The target was ferredoxin III from bacteria, with the sequence: MAEFVTGTTRGGAAWTPKFVESIDQKMCIGCGRCFKVCGRDVLELIGITEDGDIVDAFDDEAEKKVMSVKNAGNCIGCESCGKVCSKNCITHLPQAA

The starting nanobody, numbered sequentially rather than by an antibody scheme, was: QVQLVESGGGSVQAGGSLRLSCAASGSDSRFSYMAWFRQAPGKGREGVAVIDDRGYSVDAVKGRFTISQDNAKNTLYLQMNSLKPEDTAMYYCAADQFDFDEEDYWYDEEYDYWGQGTQVTVSS

In silico complex, binder last:
């Protein structure tokens, strides 16, 4: 039995998708490149207050805008979001089968 | 579904002033950055002024242009003073939802939303 969820390329080669696990919001700058490349509604922009509370990205109390995982279940494990992240904020993991 | 529509362009003599407007409409017209770009015939498109949602703004024409938003943030303005013939160009409103890395806000490819442009012509 396969240990992890696997996929097949168009040419028939097996691969192991690595799904988005977390975003290091201390390092994230809110640039949205990950959001733009994904297109699957997996990620969203949020606001972080001075006290560390999560608010709307455009809330007056937001000190910083960062990316967050919104709909993890929409992720297909392509890792494109990690490839475009200049701050290397995004962790991906395979999913148990 | 966001639409940006510029207005206020026209012809003016050198030394004159114009005020450009950009109306934003559509669902969730909230942006981290808005900007004015311009393109003269035969030239590349260049950034002219930038404003963010936190009160930072800057222009690329030595203070002759002032970018601003109204309190409802539905309308972006560009006050253009001391106009010169070299300011003749098509002027575009641009916007983006996200913060930019460093000073990338001067690069037109970073902006997802664009207006159709309004012509400004400055005669000597």
């Amino acid at each position: 039995m396969a240990e992890f969820v696997t996929g097949t390329t168009r040419g028939g080669a097996a691969w192991t998708p690595k799904f988005v696990e977390s975003i290091d919001q201390k390092m994230c700058i809110g640039c949205g490149r990950c959001f733009k490349v994904c297109g699957r509604d997996v990620l969203e922009l949020i606001g972080i207050t001075e006290d560390g509370d999560i608010v709307d990205a455009f809330d007056d109390e937001a000190e910083k805008k960062v990316m967050s995982v919104k709909n993890a279940g929409n992720c297909i494990g392509c890792e494109s979001c990690g490839k475009v992240c200049s701050k290397n904020c995004i962790t991906h993991l395979p999913q148990a089968a | 579904q966001v639409q940006l529509v510029e207005s206020g362009g026209g012809s003016v003599q050198a030394g004159g002033s114009l005020r450009l407007s950009c109306a934003a409409s559509g669902s969730d017209s909230r942006f981290s950055y808005m900007a004015w770009f311009r393109q003269a015939p035969g030239k590349g498109r260049e950034g002219v002024a930038v404003i963010d949602d936190r009160g930072y703004s800057v222009d690329a024409v030595k203070g002759r242009f002032t970018i601003s938003q109204d309190n409802a943030k539905n309308t972006l303005y560009l006050q253009m003073n001391s106009l010169k013939p070299e300011d003749t160009a098509m002027y575009y409103c641009a916007a983006d939802q996200f913060d930019f890395d460093e000073e990338d806000y001067w690069y037109d490819e970073e902006y997802d939303y664009w207006g159709q442009g309004t012509q400004v012509t400055v005669s000597s």

Every structure and every effect on binding described here was predicted by computation, not measured.

The first variant, Q97T+D112N, altered the binder's CDR3, where Q97 grazed target L45 and F58 and D112 formed a salt bridge with target K36. With these swaps introduced, the prediction was far looser binding, and the starting design remained the reference, the best design so far. The variant could not be placed reliably on the target, so its contacts offered no explanation and neither swap could be singled out.

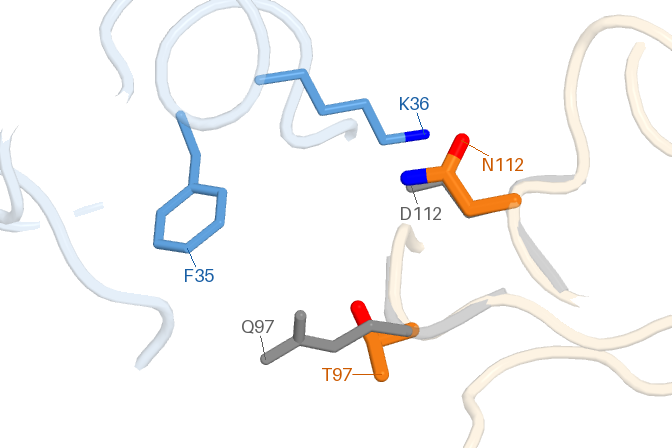
Q97T+D112N laid onto the starting pose near target F35 and K36, with old side chains in gray, new ones in orange and target residues in blue. Dashes in these pictures mark polar contacts in a single prediction; the text goes by what most predictions agree on, which may be fewer bonds.

D96E lengthened a CDR3 acid that also paired with K36, on a target helix. On this prediction, the swap made binding stronger, and it entered the reference. E96 kept the same salt bridge, so the extra methylene may simply have let the carboxylate meet the lysine at a more comfortable angle.

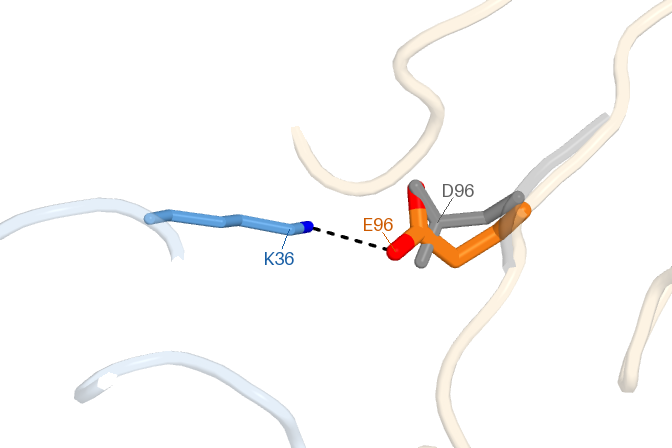
D96E beside target K36.

Q97F+D99N changed the CDR3 glutamine that brushed target L45 and F58, together with an aspartate that held a salt bridge to target K65 and a backbone hydrogen bond to target G30. Next to the reference, this variant was predicted to bind better, and both swaps were kept. F97 packed against L45 and F58, a nonpolar patch suited to a ring. N99 gave up the salt bridge but kept the backbone bond, lay against G30 and added a hydrogen bond to the backbone of target I29. Binder R54 also lost its like-charge approach to K65. Any of these changes could have contributed.

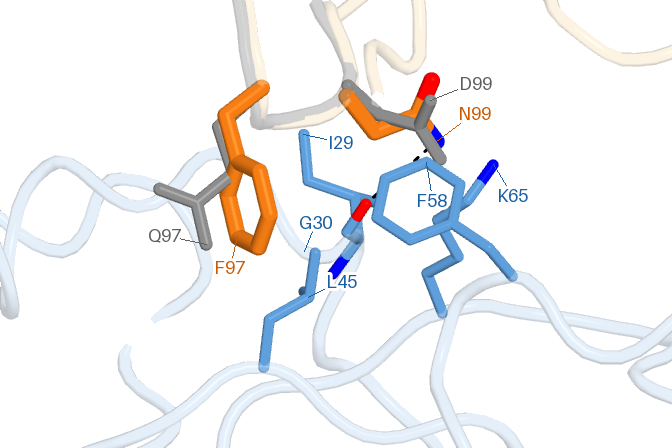
Q97F+D99N among target I29, G30, L45, F58 and K65.

D112T removed the CDR3 charge that shared target K36 with binder E96. What it did, in the model, was leave binding about as it was, and it was not adopted. T112 made only glancing contact with the lysine, which suggested that this salt bridge was dispensable, perhaps because E96 already supplied a partner.

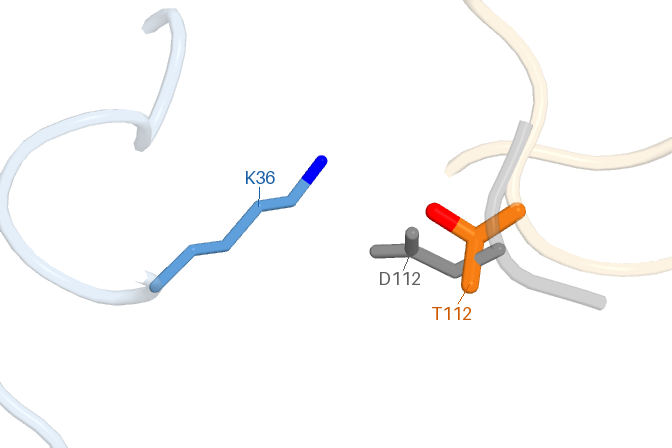
D112T beside target K36.

D108E extended a CDR3 residue with no persistent target contact. When it was introduced, predicted binding held steady, and the reference kept D108. The glutamate found no partner either, as might be expected of a conservative swap away from the interface.

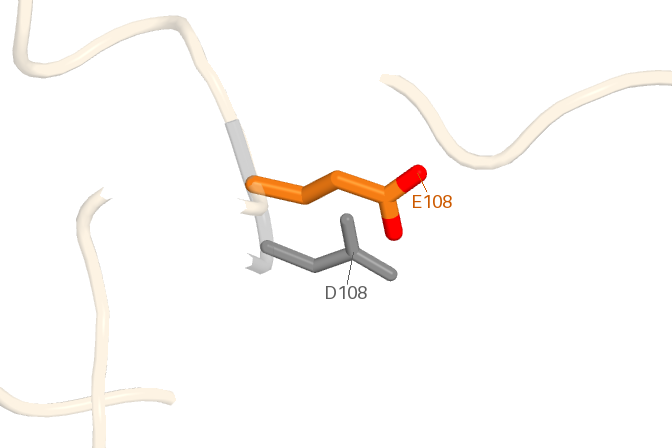
D108E, with no target residue close enough to be drawn.

R54K+Y111W combined a swap in CDR2, where R54 hydrogen-bonded to the backbone of target A62, with one in CDR3, where Y111 had no lasting target contact. The calculation had the pair making binding stronger, and the variant became the reference. K54 bonded to the backbones of both D60 and A62 in a target loop, and binder S32 regained a hydrogen bond to target K65. W111 stayed out of contact. A lysine's compact charged tip may have fitted the loop's carbonyls better, although an indirect effect of the tryptophan could not be excluded.

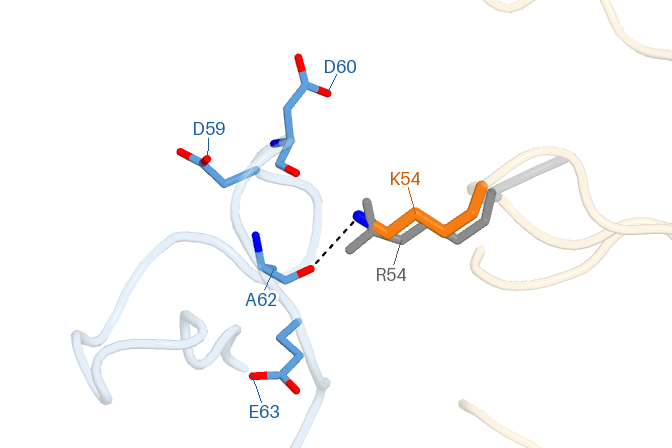
R54K near target D59, D60, A62 and E63.

S32Q+N99E lengthened two binder side chains: S32 in CDR1, which bonded to target K65, and N99, which bonded to the backbone at target I29 and G30. Compared with the reference, the variant was predicted to bind far worse and was discarded. Q32 kept its bond and packed against target F58 and K65. E99 retained the backbone link to G30 but lost the bond to I29, and it lay against G30 and K65 without forming a salt bridge. Crowding around K65 and the lost bond were both plausible causes.

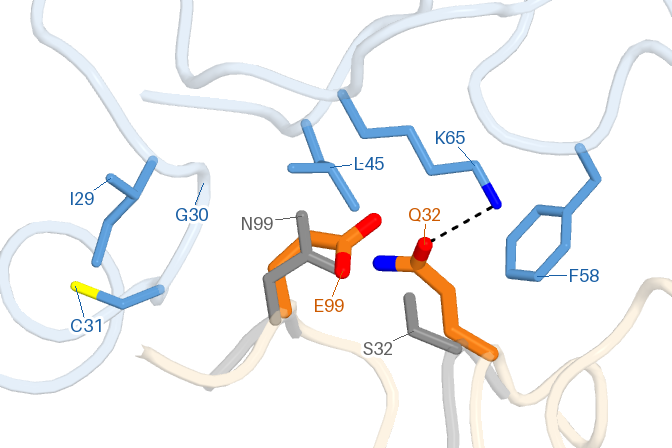
S32Q+N99E among target I29, G30, C31, L45, F58 and K65.

F31Y+F100Y added a hydroxyl to each of two binder rings, F31 in CDR1 skimming target F58 and F100 in CDR3 skimming target I29. The computed effect was to reduce binding sharply, and both phenylalanines stayed. Y31 still skimmed F58, while Y100 lost steady contact. Such small contact changes did not explain so large a drop.

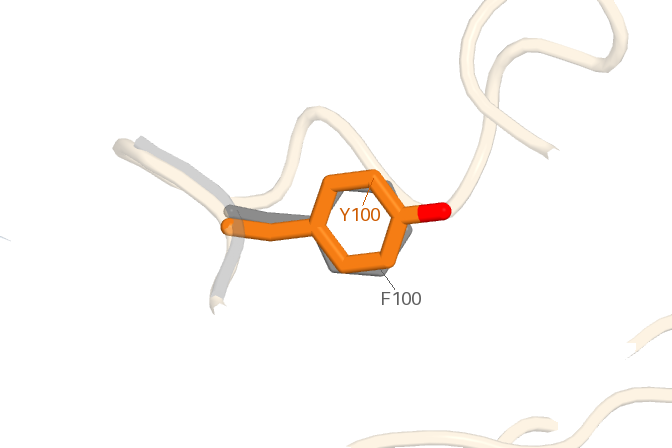
F100Y, with no target residue close enough to be drawn.

N99Y placed a bulky ring where the binder's asparagine bonded to the target backbone at I29 and G30. Introducing it gave far looser predicted binding, and it was rejected. Y99 kept the backbone link to G30 and rested on target K65 but, like E99, lost the bond to I29. This single swap suggested that the position needed a short polar side chain, as both the original aspartate and the asparagine were.

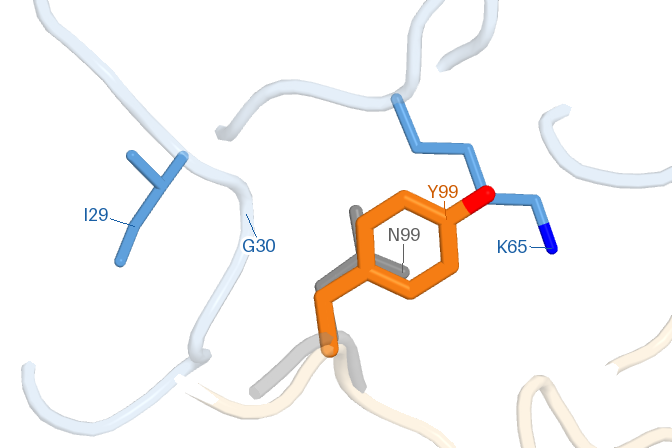
N99Y beside target I29, G30 and K65.

D112E lengthened the CDR3 aspartate paired with target K36 while preserving its charge. On this prediction, binding was essentially no different, and D112 was retained. E112 scarcely reached the lysine and formed no salt bridge. As with threonine, losing that pairing appeared to cost little, and the lengthening that had helped at binder position 96 did not help here.

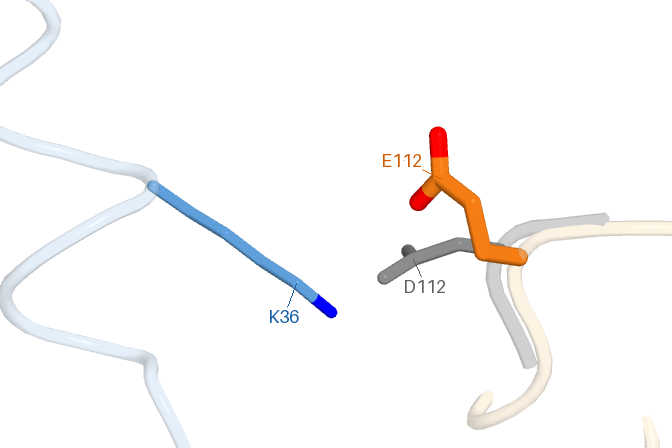
D112E beside target K36.

F31N+D101H replaced the CDR1 ring that skimmed target F58 and a CDR3 acid that packed against target I29 and formed a salt bridge with target K87. Set against the reference, the variant bound worse in the model and was dropped. N31 packed against F58 and bonded to the backbone of target D59 and, through its own backbone, to K65. H101 lay against target I29, C31 and R33 and bonded to R33 and S86. However, the K87 bridge disappeared, as did binder R30's bridge to target D56 and binder S32's bond to K65. The new contacts apparently did not repay those losses.

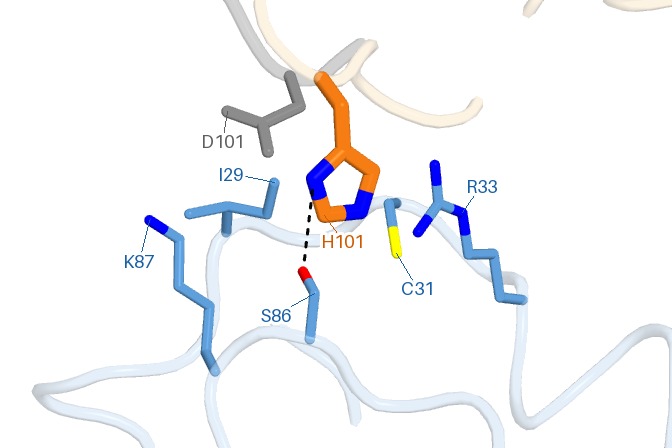
D101H among target I29, C31, R33, S86 and K87.

F98A+D101N changed the same acid along with CDR3's F98, whose ring nestled among target C31, G32, F35, K36, L45 and M67. What the pair did was greatly reduce predicted binding, so neither swap was kept. A98 touched only C31, and N101 stayed against I29 without the K87 bridge. Emptying a largely hydrophobic pocket seemed the likelier cause, though the lost charge may have added to it.

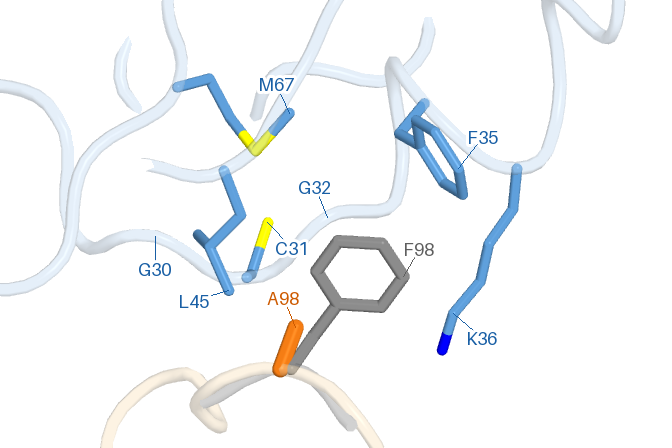
F98A at target G30, C31, G32, F35, K36, L45 and M67.

R30K+F97W altered two binder residues that packed against target F58. R30, in CDR1, also bonded to the F58 backbone and formed a salt bridge with target D56, while F97 also covered target L45. With both introduced, modelled binding was looser, and the reference stood. K30 kept only the packing, W97 touched the same residues as F97, and binder D101 gained a bond to target S86. Lysine probably could not reproduce the spread of bonds made by arginine's guanidinium, although the larger ring might also have fitted poorly.

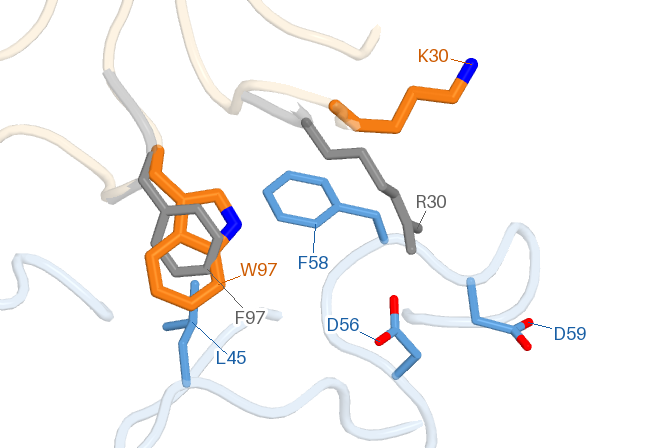
R30K+F97W among target L45, D56, F58 and D59.

S32T added a methyl group to the CDR1 serine bonded to target K65. By this prediction, it made no real difference to binding, and the serine stayed. T32 preserved the hydrogen bond and packed against the lysine, so a small hydroxyl side chain of either kind seemed sufficient.

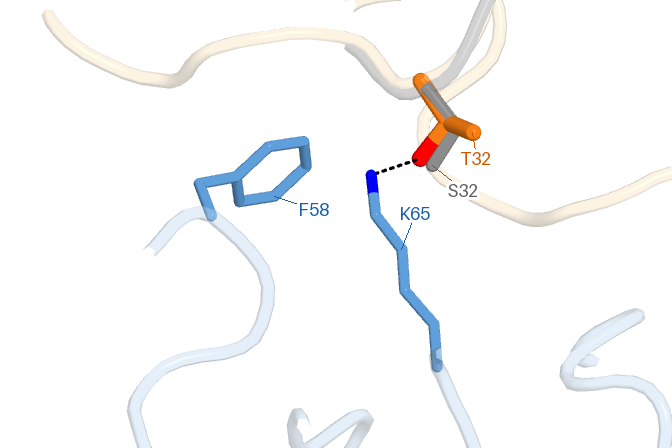
S32T beside target F58 and K65.

F98L+F100N removed two CDR3 rings, one filling the target pocket around F35, L45 and M67 and the other brushing target I29. Relative to the reference, the variant was expected to bind far worse, and it was set aside. No dependable binding arrangement emerged, so the new contacts were unknown. The result was consistent with a need for phenylalanine at 98, but both positions had now changed only in paired swaps, leaving their separate roles unresolved.

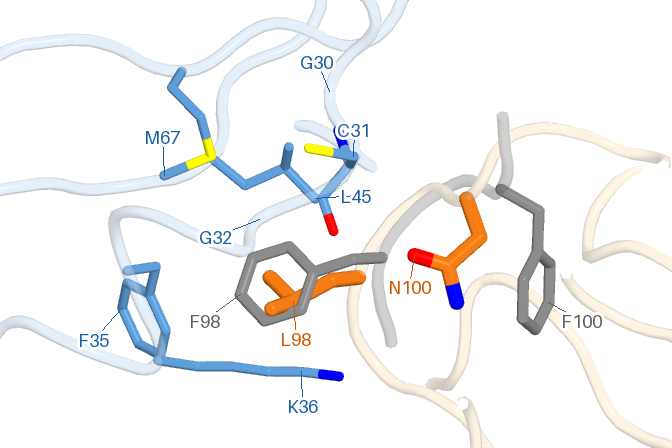
F98L+F100N at target G30, C31, G32, F35, K36, L45 and M67.

F97R put a charged side chain in place of the CDR3 ring lying on target L45 and F58. The swap left computed binding roughly as it was, and F97 remained. R97 lost L45 but still packed against F58, perhaps through its long stem and flat guanidinium. An aromatic ring was therefore apparently not essential there.

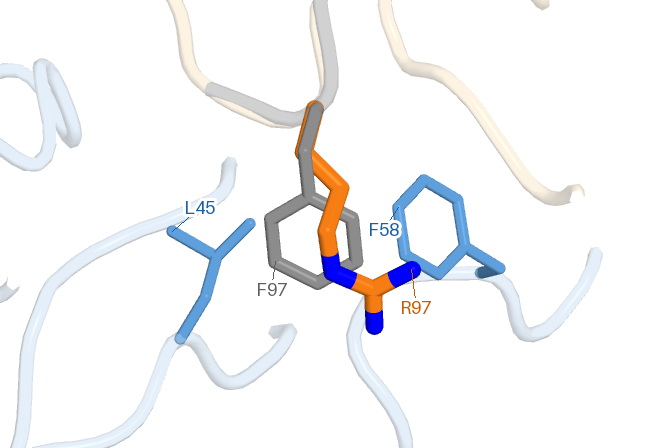
F97R beside target L45 and F58.

E96Y+D112H replaced both CDR3 acids that paired with target K36. Once they were replaced, the prediction was looser binding, and the variant was not retained. Y96 packed against and hydrogen-bonded to K36 and bonded to the backbone of target C31, while H112 made no steady contact. Since position 112 had tolerated losing its bridge, the likelier problem was leaving K36 without any acidic partner.

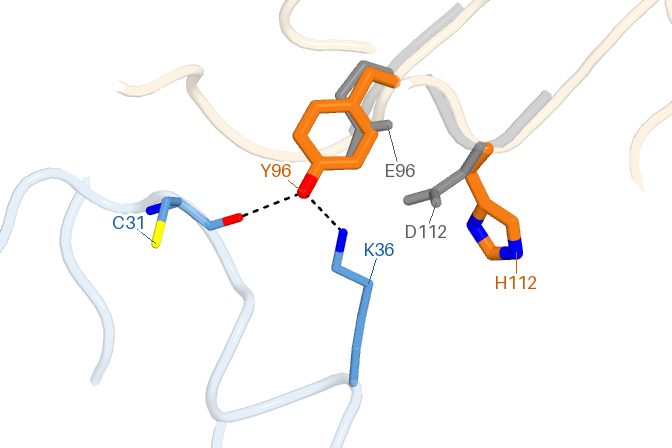
E96Y+D112H beside target C31 and K36.

The best design overall carried R54K+D96E+Q97F+D99N+Y111W. It had a confidently modelled interface and was predicted to bind far better than the starting nanobody.

Its sequence was: QVQLVESGGGSVQAGGSLRLSCAASGSDSRFSYMAWFRQAPGKGREGVAVIDDKGYSVDAVKGRFTISQDNAKNTLYLQMNSLKPEDTAMYYCAAEFFNFDEEDYWYDEEWDYWGQGTQVTVSS

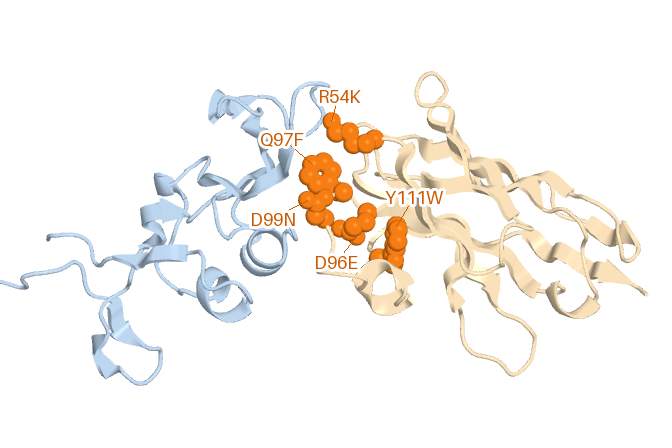
The final complex, with the target in pale blue, the binder in pale orange and side chains that differ from the start as orange spheres.

Taken together, the predictions favored a binder whose CDR3 set F98 into the target pocket around F35, L45 and M67, with a short polar residue at 99, asparagine in the best design, against the target's I29 and G30 backbone. Binder position 97 accepted phenylalanine or arginine against target F58. Acids met the target's positive charges: glutamate was preferred at 96 for K36, while D101 paired with K87, and the untested D53 with K65 and D104 and E110 with R33. Outside CDR3, the favored designs had arginine at 30 for target D56, serine or threonine at 32 for target K65, and lysine at 54 for the target's D60 and A62 backbone. Binder positions 108 and 112 tolerated the single swaps tried.

The clearest thing to avoid was bulk at binder position 99. On the evidence of paired swaps, the predictions also disfavored shrinking F98, disturbing F31 and F100, removing both acids from target K36, and trading established salt bridges for a larger set of neutral contacts.